# Fitting a nanobody to the histidine kinase FilI

The nanobody covers a patch of loops, strands and helices on FilI, the methanogenesis regulatory histidine kinase of Methanothrix harundinacea. This surface mixes nonpolar side chains with acidic and basic ones.

Target sequence: RDRLLSASAAASYSLLVNYDIDQIIIDVLQLLGEAVEADRAYIFENQTVDGEVLMSQRYEWTKGEVEPQINNPVLQSLPYHPDSSTFYEIISRGRPYVGLVKDLPESERAYLAPQGIVSILIVPIFVEDRLWGFIGFDDCHRERFWSNGEISVLQVAAGSIGGAFIR

Starting nanobody: DVQLVESGGGLVQPGGSLRLSCAASGFTFSRYHMGWFRQAPGKEREFIGTITESGGTTYYEVSEKGRFTISRDNSKNTLYLQMNSLRPEDTAVYYCAASKYWTSFFEYDYWGQGTLVTVSS

Predicted complex (target, then binder):
């Protein structure tokens, strides 16, 4: 936990002082991902097309030999499936979406399970009070519990990321 | 008619042990993750820990997990909390709870009524 607090502070500082956002975001994902001992950390951006909100993966960090998903076309322009899942409702209200992949609706399992994800944590990113996207963390090996303390620190880090996108 | 009923509470001396049980009915116990909470007089409810639906994985919120052990027996629809080396600070009402999601961030779906544990000389 102290490691995560330190990583969140360092990430926030890097986001404030540097202007090459693409590289800084990748460095931030690595810093946060290592601090929480995740297998992947990533950022999705939302887009609205003809009144439908879609999500697309924009950034990724992976630990060691974990299979990267940055070039997976399934993760581009992906609908939230609000009729069969509460995912969008939860994160659009500022709440994290968290738990074991096996407990999630089929709409999410269909693209999460093939990636080898066992446990997932999603923290929304807001820009000017709108849901811009989210930062996510995967554990591909364990039924890992994400504590409220970890989630709270990562919510602050997500706010810093949102602030950087304004600039 | 969902019920979670805790039992095994009572008066115990410091350093003693107690085993709490939580009997479940009215839902499919083996599909729910289970948790233990406690509430001391005048304090907010405190999360103790949780166990997955299969019993394969446990998580303990407090660093005193070496004193407390969570287990479950899905054939008996029963959740357990083994408490060792009890201290007066452990005096509280202990609650079991069930959730479809393995997290403490969402509200738990079902709650027991609690069993009182008093640790005193």
């Amino acid at each position: 936990r102290d490691r995560l607090l330190s990583a969140s502070a360092a990430a926030s500082y890097s986001l404030l002082v540097n202007y090459d956002i693409d590289q800084i975001i990748i460095d931030v994902l690595q810093l946060l991902g290592e601090a929480v001992e995740a297998d992947r950390a990533y950022i999705f951006e939302n887009q609205t097309v003809d009144g439908e909100v879609l999500m697309s993966q924009r950034y990724e960090w992976t630990k060691g030999e974990v299979e990267p998903q940055i070039n997976n076309p399934v993760l581009q322009s992906l609908p939230y499936h609000p009729d069969s899942s509460t995912f969008y409702e939860i994160i659009s209200r500022g709440r994290p979406y968290v738990g074991l992949v096996k407990d999630l609706p089929e709409s999410e399992r269909a693209y999460l399970a093939p990636q080898g994800i066992v446990s997932i944590l999603i923290v929304p990113i807001f820009v000017e009070d709108r849901l811009w996207g989210f930062i996510g963390f995967d554990d591909c090996h364990r039924e890992r519990f994400w504590s409220n303390g970890e989630i709270s620190v990562l919510q602050v880090a997500a706010g810093s990321i949102g602030g950087a996108f304004i600039r | 008619d969902v019920q979670l009923v805790e039992s095994g509470g009572g008066l115990v001396q410091p350093g003693g042990s107690l085993r709490l049980s939580c009997a479940a009915s009215g839902f499919t116990f083996s599909r729910y993750h289970m948790g233990w909470f406690r509430q001391a007089p005048g304090k907010e409810r405190e999360f103790i820990g949780t166990i997955t639906e299969s019993g394969g994985t446990t998580y303990y919120e407090v660093s005193e997990k070496g004193r407390f052990t969570i287990s479950r027996d899905n054939s008996k629809n029963t959740l357990y909390l083994q408490m060792n080396s009890l201290r007066p600070e452990d005096t509280a009402v202990y609650y079991c709870a069930a959730s479809k999601y393995w997290t403490s961030f969402f509200e738990y779906d079902y709650w027991g009524q609690g069993t009182l544990v008093t640790v005193s000389s």

All structures and binding outcomes here are predicted by computation, and none is measured. Each mutant is compared with the parent, the best design up to that point. Numbering runs sequentially along each chain, without an antibody scheme, and mutations are always in the nanobody.

## Mutant 1

His33 in CDR1 rests against target Asp103 and hydrogen-bonds to it, while Thr103 in CDR3 touches target Val98. What does phenylalanine in place of each do?

Result: Predicted binding is much weaker, with no reliable docking, so the parent stays. Lost polarity or added bulk could be responsible, but the mutations cannot be judged separately.

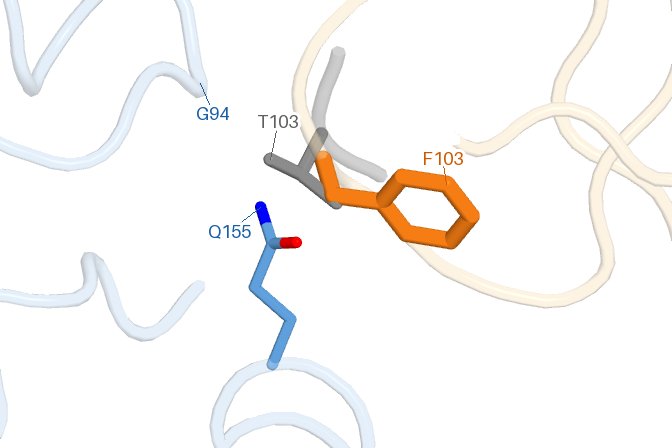
Phenylalanine (orange) in place of Thr103 (gray), with target Gly94 and Gln155 (blue) and the parent overlaid on the mutant's pose. Only one of the repeated predictions is pictured each time, with dashes for its possible hydrogen bonds; a bond that most other predictions lack is treated as absent in the text.

## Mutant 2

Thr57 in CDR2 hydrogen-bonds to target Glu143, and Trp102 in CDR3 lies against target Leu100, Glu143, Arg144 and Phe145. What follows from glycine in place of Thr57 and leucine in place of Trp102?

Result: The pair is expected to hurt badly and is dropped. No convincing complex forms, perhaps because a hydroxyl and a broad aromatic ring disappear together.

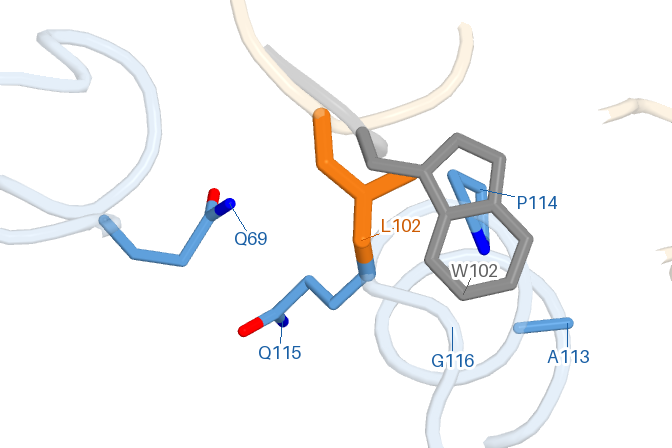
Leucine in place of Trp102, parent overlaid, with target Gln69, Pro114 and Gln115.

## Mutant 3

In CDR2, Thr52 only grazes target Leu100 and Glu143, while Thr57 hydrogen-bonds to that glutamate. How does serine in place of both threonines fare?

Result: The change is predicted to be beneficial, and this mutant becomes the parent. Ser57 keeps the hydrogen bond, and Ser52 just brushes Glu143. Trp102 trades its packing against target Glu143 and Arg144 for a hydrogen bond to the Glu143 backbone. Nanobody Phe105 reaches target Gln155, while nanobody Ser104 loses a hydrogen bond to target Asn148. Removing the methyl groups may let the loops settle differently, though neither serine can be credited alone.

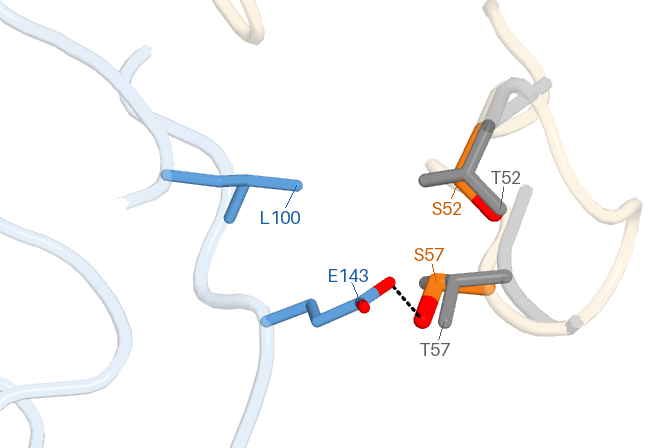
Serine in place of Thr52 and Thr57, with target Leu100 and Glu143.

## Mutant 4

In this parent, Thr103 touches target Val98 and hydrogen-bonds to the backbone of target Trp146. What is the effect of valine in place of Thr103?

Result: There is a large predicted loss, and threonine stays. The mutant cannot be placed with confidence. Valine has nearly the shape of threonine but lacks its hydroxyl, which suggests that the hydrogen bond matters.

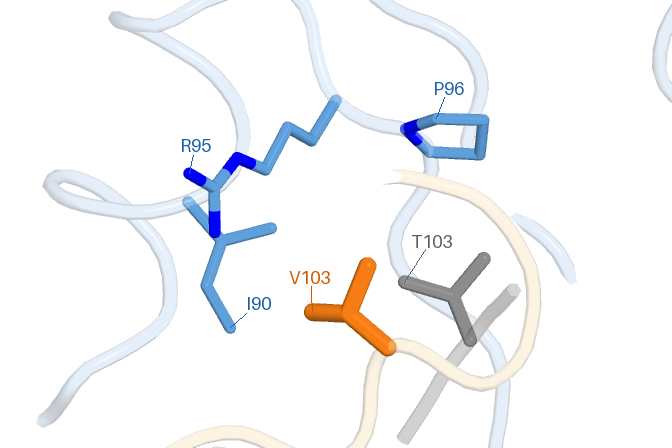
Valine in place of Thr103, parent overlaid, with target Ile90, Arg95 and Pro96.

## Mutant 5

At the same spot, beside target Val98 and Trp146, what about asparagine in place of Thr103?

Result: This mutation is predicted to be strongly deleterious and is discarded, its contacts uncertain. Polarity alone seems insufficient. The longer amide probably cannot reproduce threonine's compact pairing of hydroxyl and methyl.

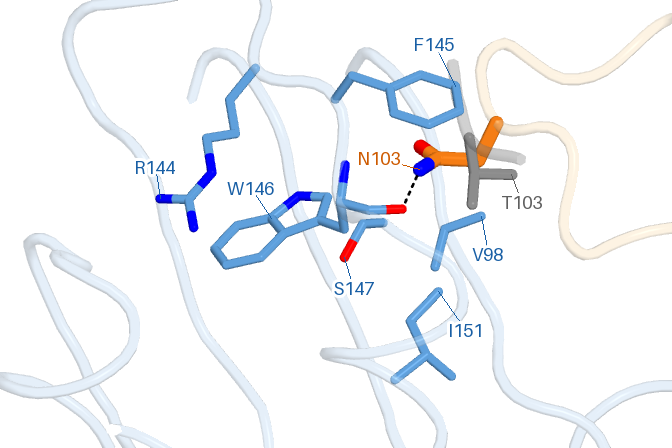
Asparagine in place of Thr103, with target Val98, Phe145 and Trp146.

## Mutant 6

Ser52 makes only glancing contact with target Glu143. What happens with glutamate in place of Ser52?

Result: The predicted effect is sharply negative, with no dependable binding geometry, so serine remains. A longer, negatively charged side chain would plausibly crowd this spot and repel Glu143. Even a position with little contact can be restrictive.

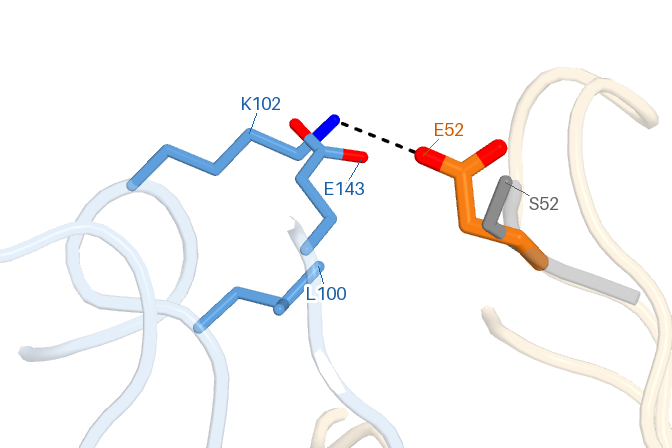
Glutamate in place of Ser52, with target Leu100, Lys102 and Glu143.

## Mutant 7

Trp102 now sits against target Leu100 and Phe145 and hydrogen-bonds to the Glu143 backbone. What does leucine in place of Trp102 do by itself?

Result: Predicted binding is far weaker, and tryptophan is kept. The docking is unreliable, but leucine likely covers too little surface, and its side chain cannot donate a hydrogen bond. This mutation could account for Mutant 2 alone, leaving the effect of Gly57 unknown.

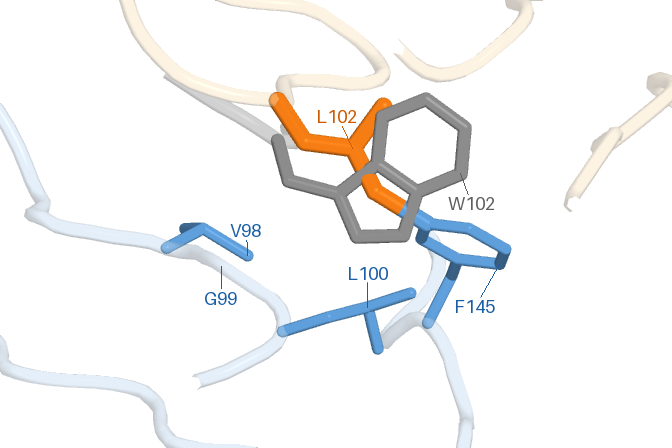
Leucine in place of Trp102, parent overlaid, with target Val98, Leu100 and Phe145.

## Mutant 8

Phe105 in CDR3 nestles against target Pro96, Asn148, Ile151 and Gln155. How does tyrosine in place of Phe105 compare?

Result: The mutation is expected to help and is carried forward. Tyr105 keeps the same packing and adds a hydrogen bond to Gln155. The likely advantage is that the ring still covers the nonpolar residues while its hydroxyl meets a polar neighbour.

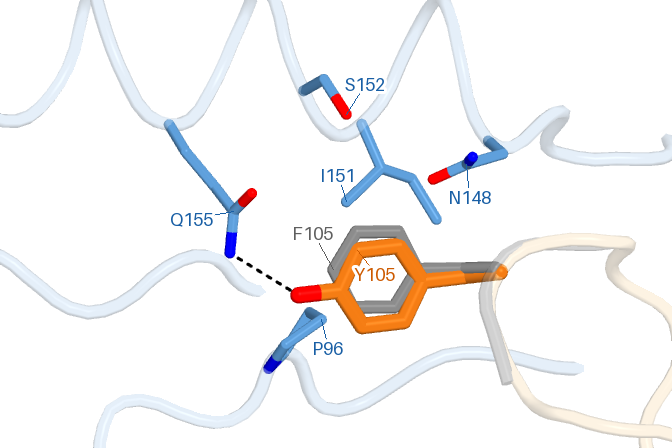
Tyrosine in place of Phe105, with target Pro96, Asn148, Ile151 and Gln155.

## Mutant 9

Tyr101 in CDR3 skims target Arg95 and Val98, while Trp102 engages target Leu100, Phe145 and the Glu143 backbone. What comes of aspartate in place of Tyr101 with valine in place of Trp102?

Result: A large predicted loss leaves the parent unchanged, and no trustworthy complex emerges. Given Mutant 7, losing tryptophan is probably enough to explain this, so little can be said of the aspartate.

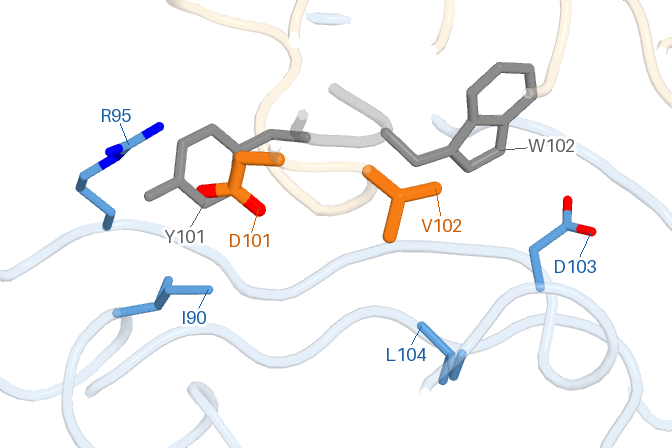
Aspartate in place of Tyr101 and valine in place of Trp102, parent overlaid, with target Ile90, Arg95, Asp103 and Leu104.

## Mutant 10

His33 hydrogen-bonds to target Asp103. What is expected of glutamine in place of His33?

Result: It is predicted to be highly deleterious, so histidine stays. The nanobody's placement becomes doubtful. Glutamine can also donate hydrogen bonds, but histidine's rigid ring may present its donor at a better angle to the aspartate.

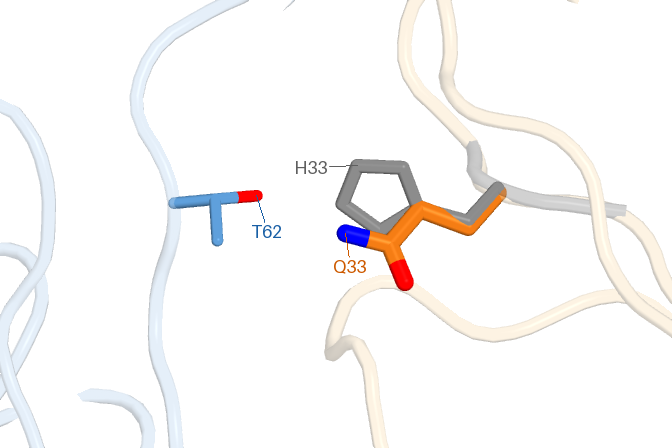
Glutamine in place of His33, parent overlaid, with target Thr62.

## Mutant 11

In CDR2, Thr50 touches target Phe145, and Glu53 forms a salt bridge with target Lys102 near the like charge of target Asp103. Phe106 in CDR3 leans on target Arg95 and Val98. What happens with alanine in place of Thr50, aspartate in place of Glu53 and tyrosine in place of Phe106?

Result: Predicted binding is stronger, and all three mutations join the parent. Ala50 still touches Phe145, and Asp53 keeps both the salt bridge and the acidic neighbour. Tyr106 gives up packing against Arg95, stays against Val98 and hydrogen-bonds to the target backbone at Pro96 and Val98. Elsewhere, Trp102 regains packing against target Glu143, and Tyr105 loses its packing against target Gln155. The new backbone bonds are a plausible source of the gain, but no mutant isolates them.

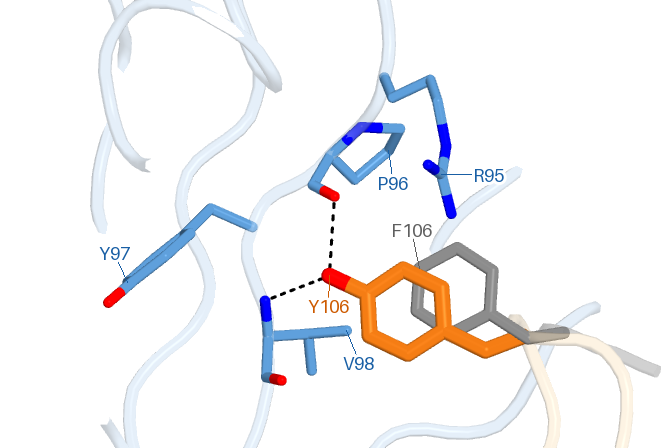
Tyrosine in place of Phe106, with target Arg95, Pro96, Tyr97 and Val98.

## Mutant 12

Thr103 still contacts target Val98 and bonds to the Trp146 backbone. How does tryptophan in place of Thr103 fare?

Result: The predicted effect is strongly negative, and the mutant, lacking a credible docking, is set aside. Like the other replacements here, tryptophan has no hydroxyl, and its bulk probably makes the fit worse.

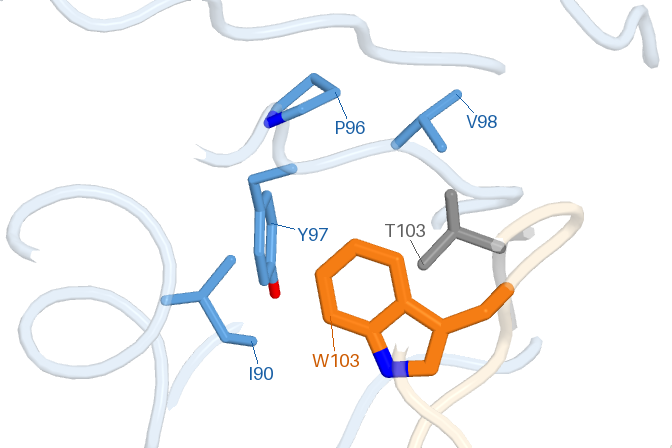
Tryptophan in place of Thr103, parent overlaid, with target Ile90, Pro96, Tyr97 and Val98.

## Mutant 13

Ser57 bonds to target Glu143, Trp102 covers target Leu100, Glu143 and Phe145, and Thr103 meets target Val98 and Trp146. What follows from glycine in place of Ser57, serine in place of Trp102 and asparagine in place of Thr103?

Result: Together they are expected to hurt severely, and none is kept. No contacts can be assigned reliably. Asn103 already brings a predicted loss alone, and removing the tryptophan ring likely compounds it.

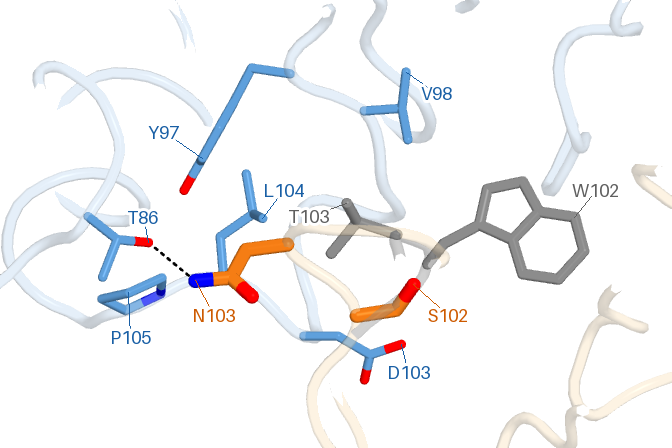
Serine in place of Trp102 and asparagine in place of Thr103, parent overlaid, with target Tyr97, Val98, Asp103 and Leu104.

## Mutant 14

Ala50, Tyr59 in CDR2 and Trp102 all touch target Phe145. Tyr59 also meets target Ser147, and Trp102 meets target Leu100 and Glu143. What about isoleucine in place of both Ala50 and Tyr59, with arginine in place of Trp102?

Result: Predicted binding is much weaker, no clear binding mode appears, and the parent stands. Reshaping the pocket around Phe145 and adding a charge may spoil its nonpolar fit, though the individual contributions are unresolved.

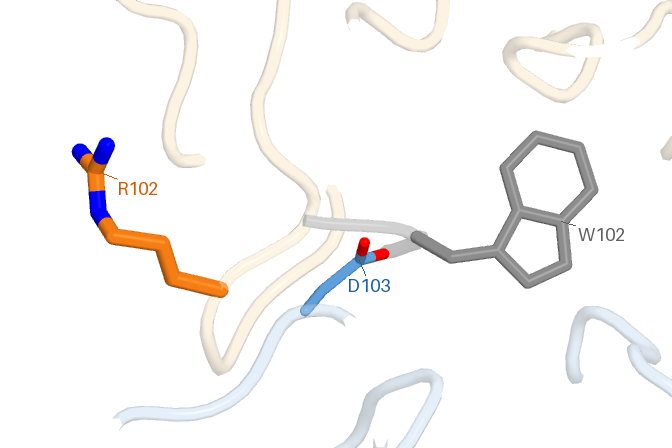
Arginine in place of Trp102, parent overlaid, with target Asp103.

## What FilI wants from a binder

The best design is Mutant 11, whose predicted binding is far stronger than the starting nanobody's. It carries Ala50, Ser52, Asp53, Ser57, Tyr105 and Tyr106.

Final nanobody: DVQLVESGGGLVQPGGSLRLSCAASGFTFSRYHMGWFRQAPGKEREFIGAISDSGGSTYYEVSEKGRFTISRDNSKNTLYLQMNSLRPEDTAVYYCAASKYWTSYYEYDYWGQGTLVTVSS

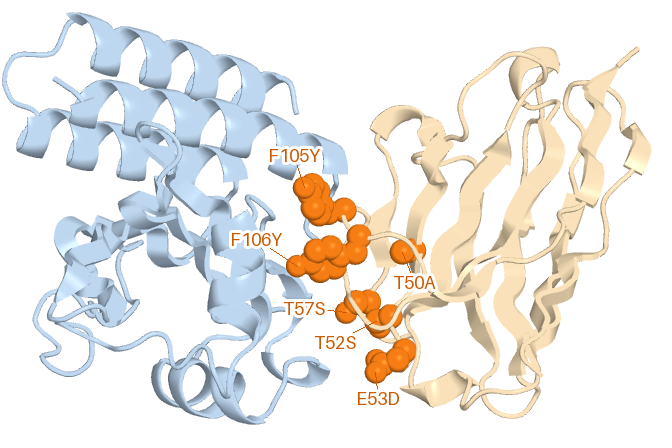
The final complex, with the target pale blue, the nanobody pale orange and side chains that differ from the start as orange spheres.

The predictions favor a CDR3 that combines nonpolar packing with hydrogen bonds to the target's backbone. Tryptophan suits position 102, covering target Leu100 and Phe145 while bonding to Glu143. Threonine suits 103, offering a small side chain and a hydroxyl for target Trp146, and Ser104 adds bonds to the backbone of target Trp146 and Asn148. Tyrosine is favored at 105, against target Pro96 and Ile151, and less certainly at 106, beside target Val98.

Outside CDR3, the favored design surrounds target Phe145 with framework Phe47, a small residue at 50 and Tyr59. It meets the target's charges with His33 at Asp103, an acid at 53 near Lys102, and a hydroxyl at 57 near Glu143.

The predictions argue against smaller side chains at 102, glutamate at 52 and glutamine at 33, and against replacing Thr103 even with a residue of similar shape or polarity.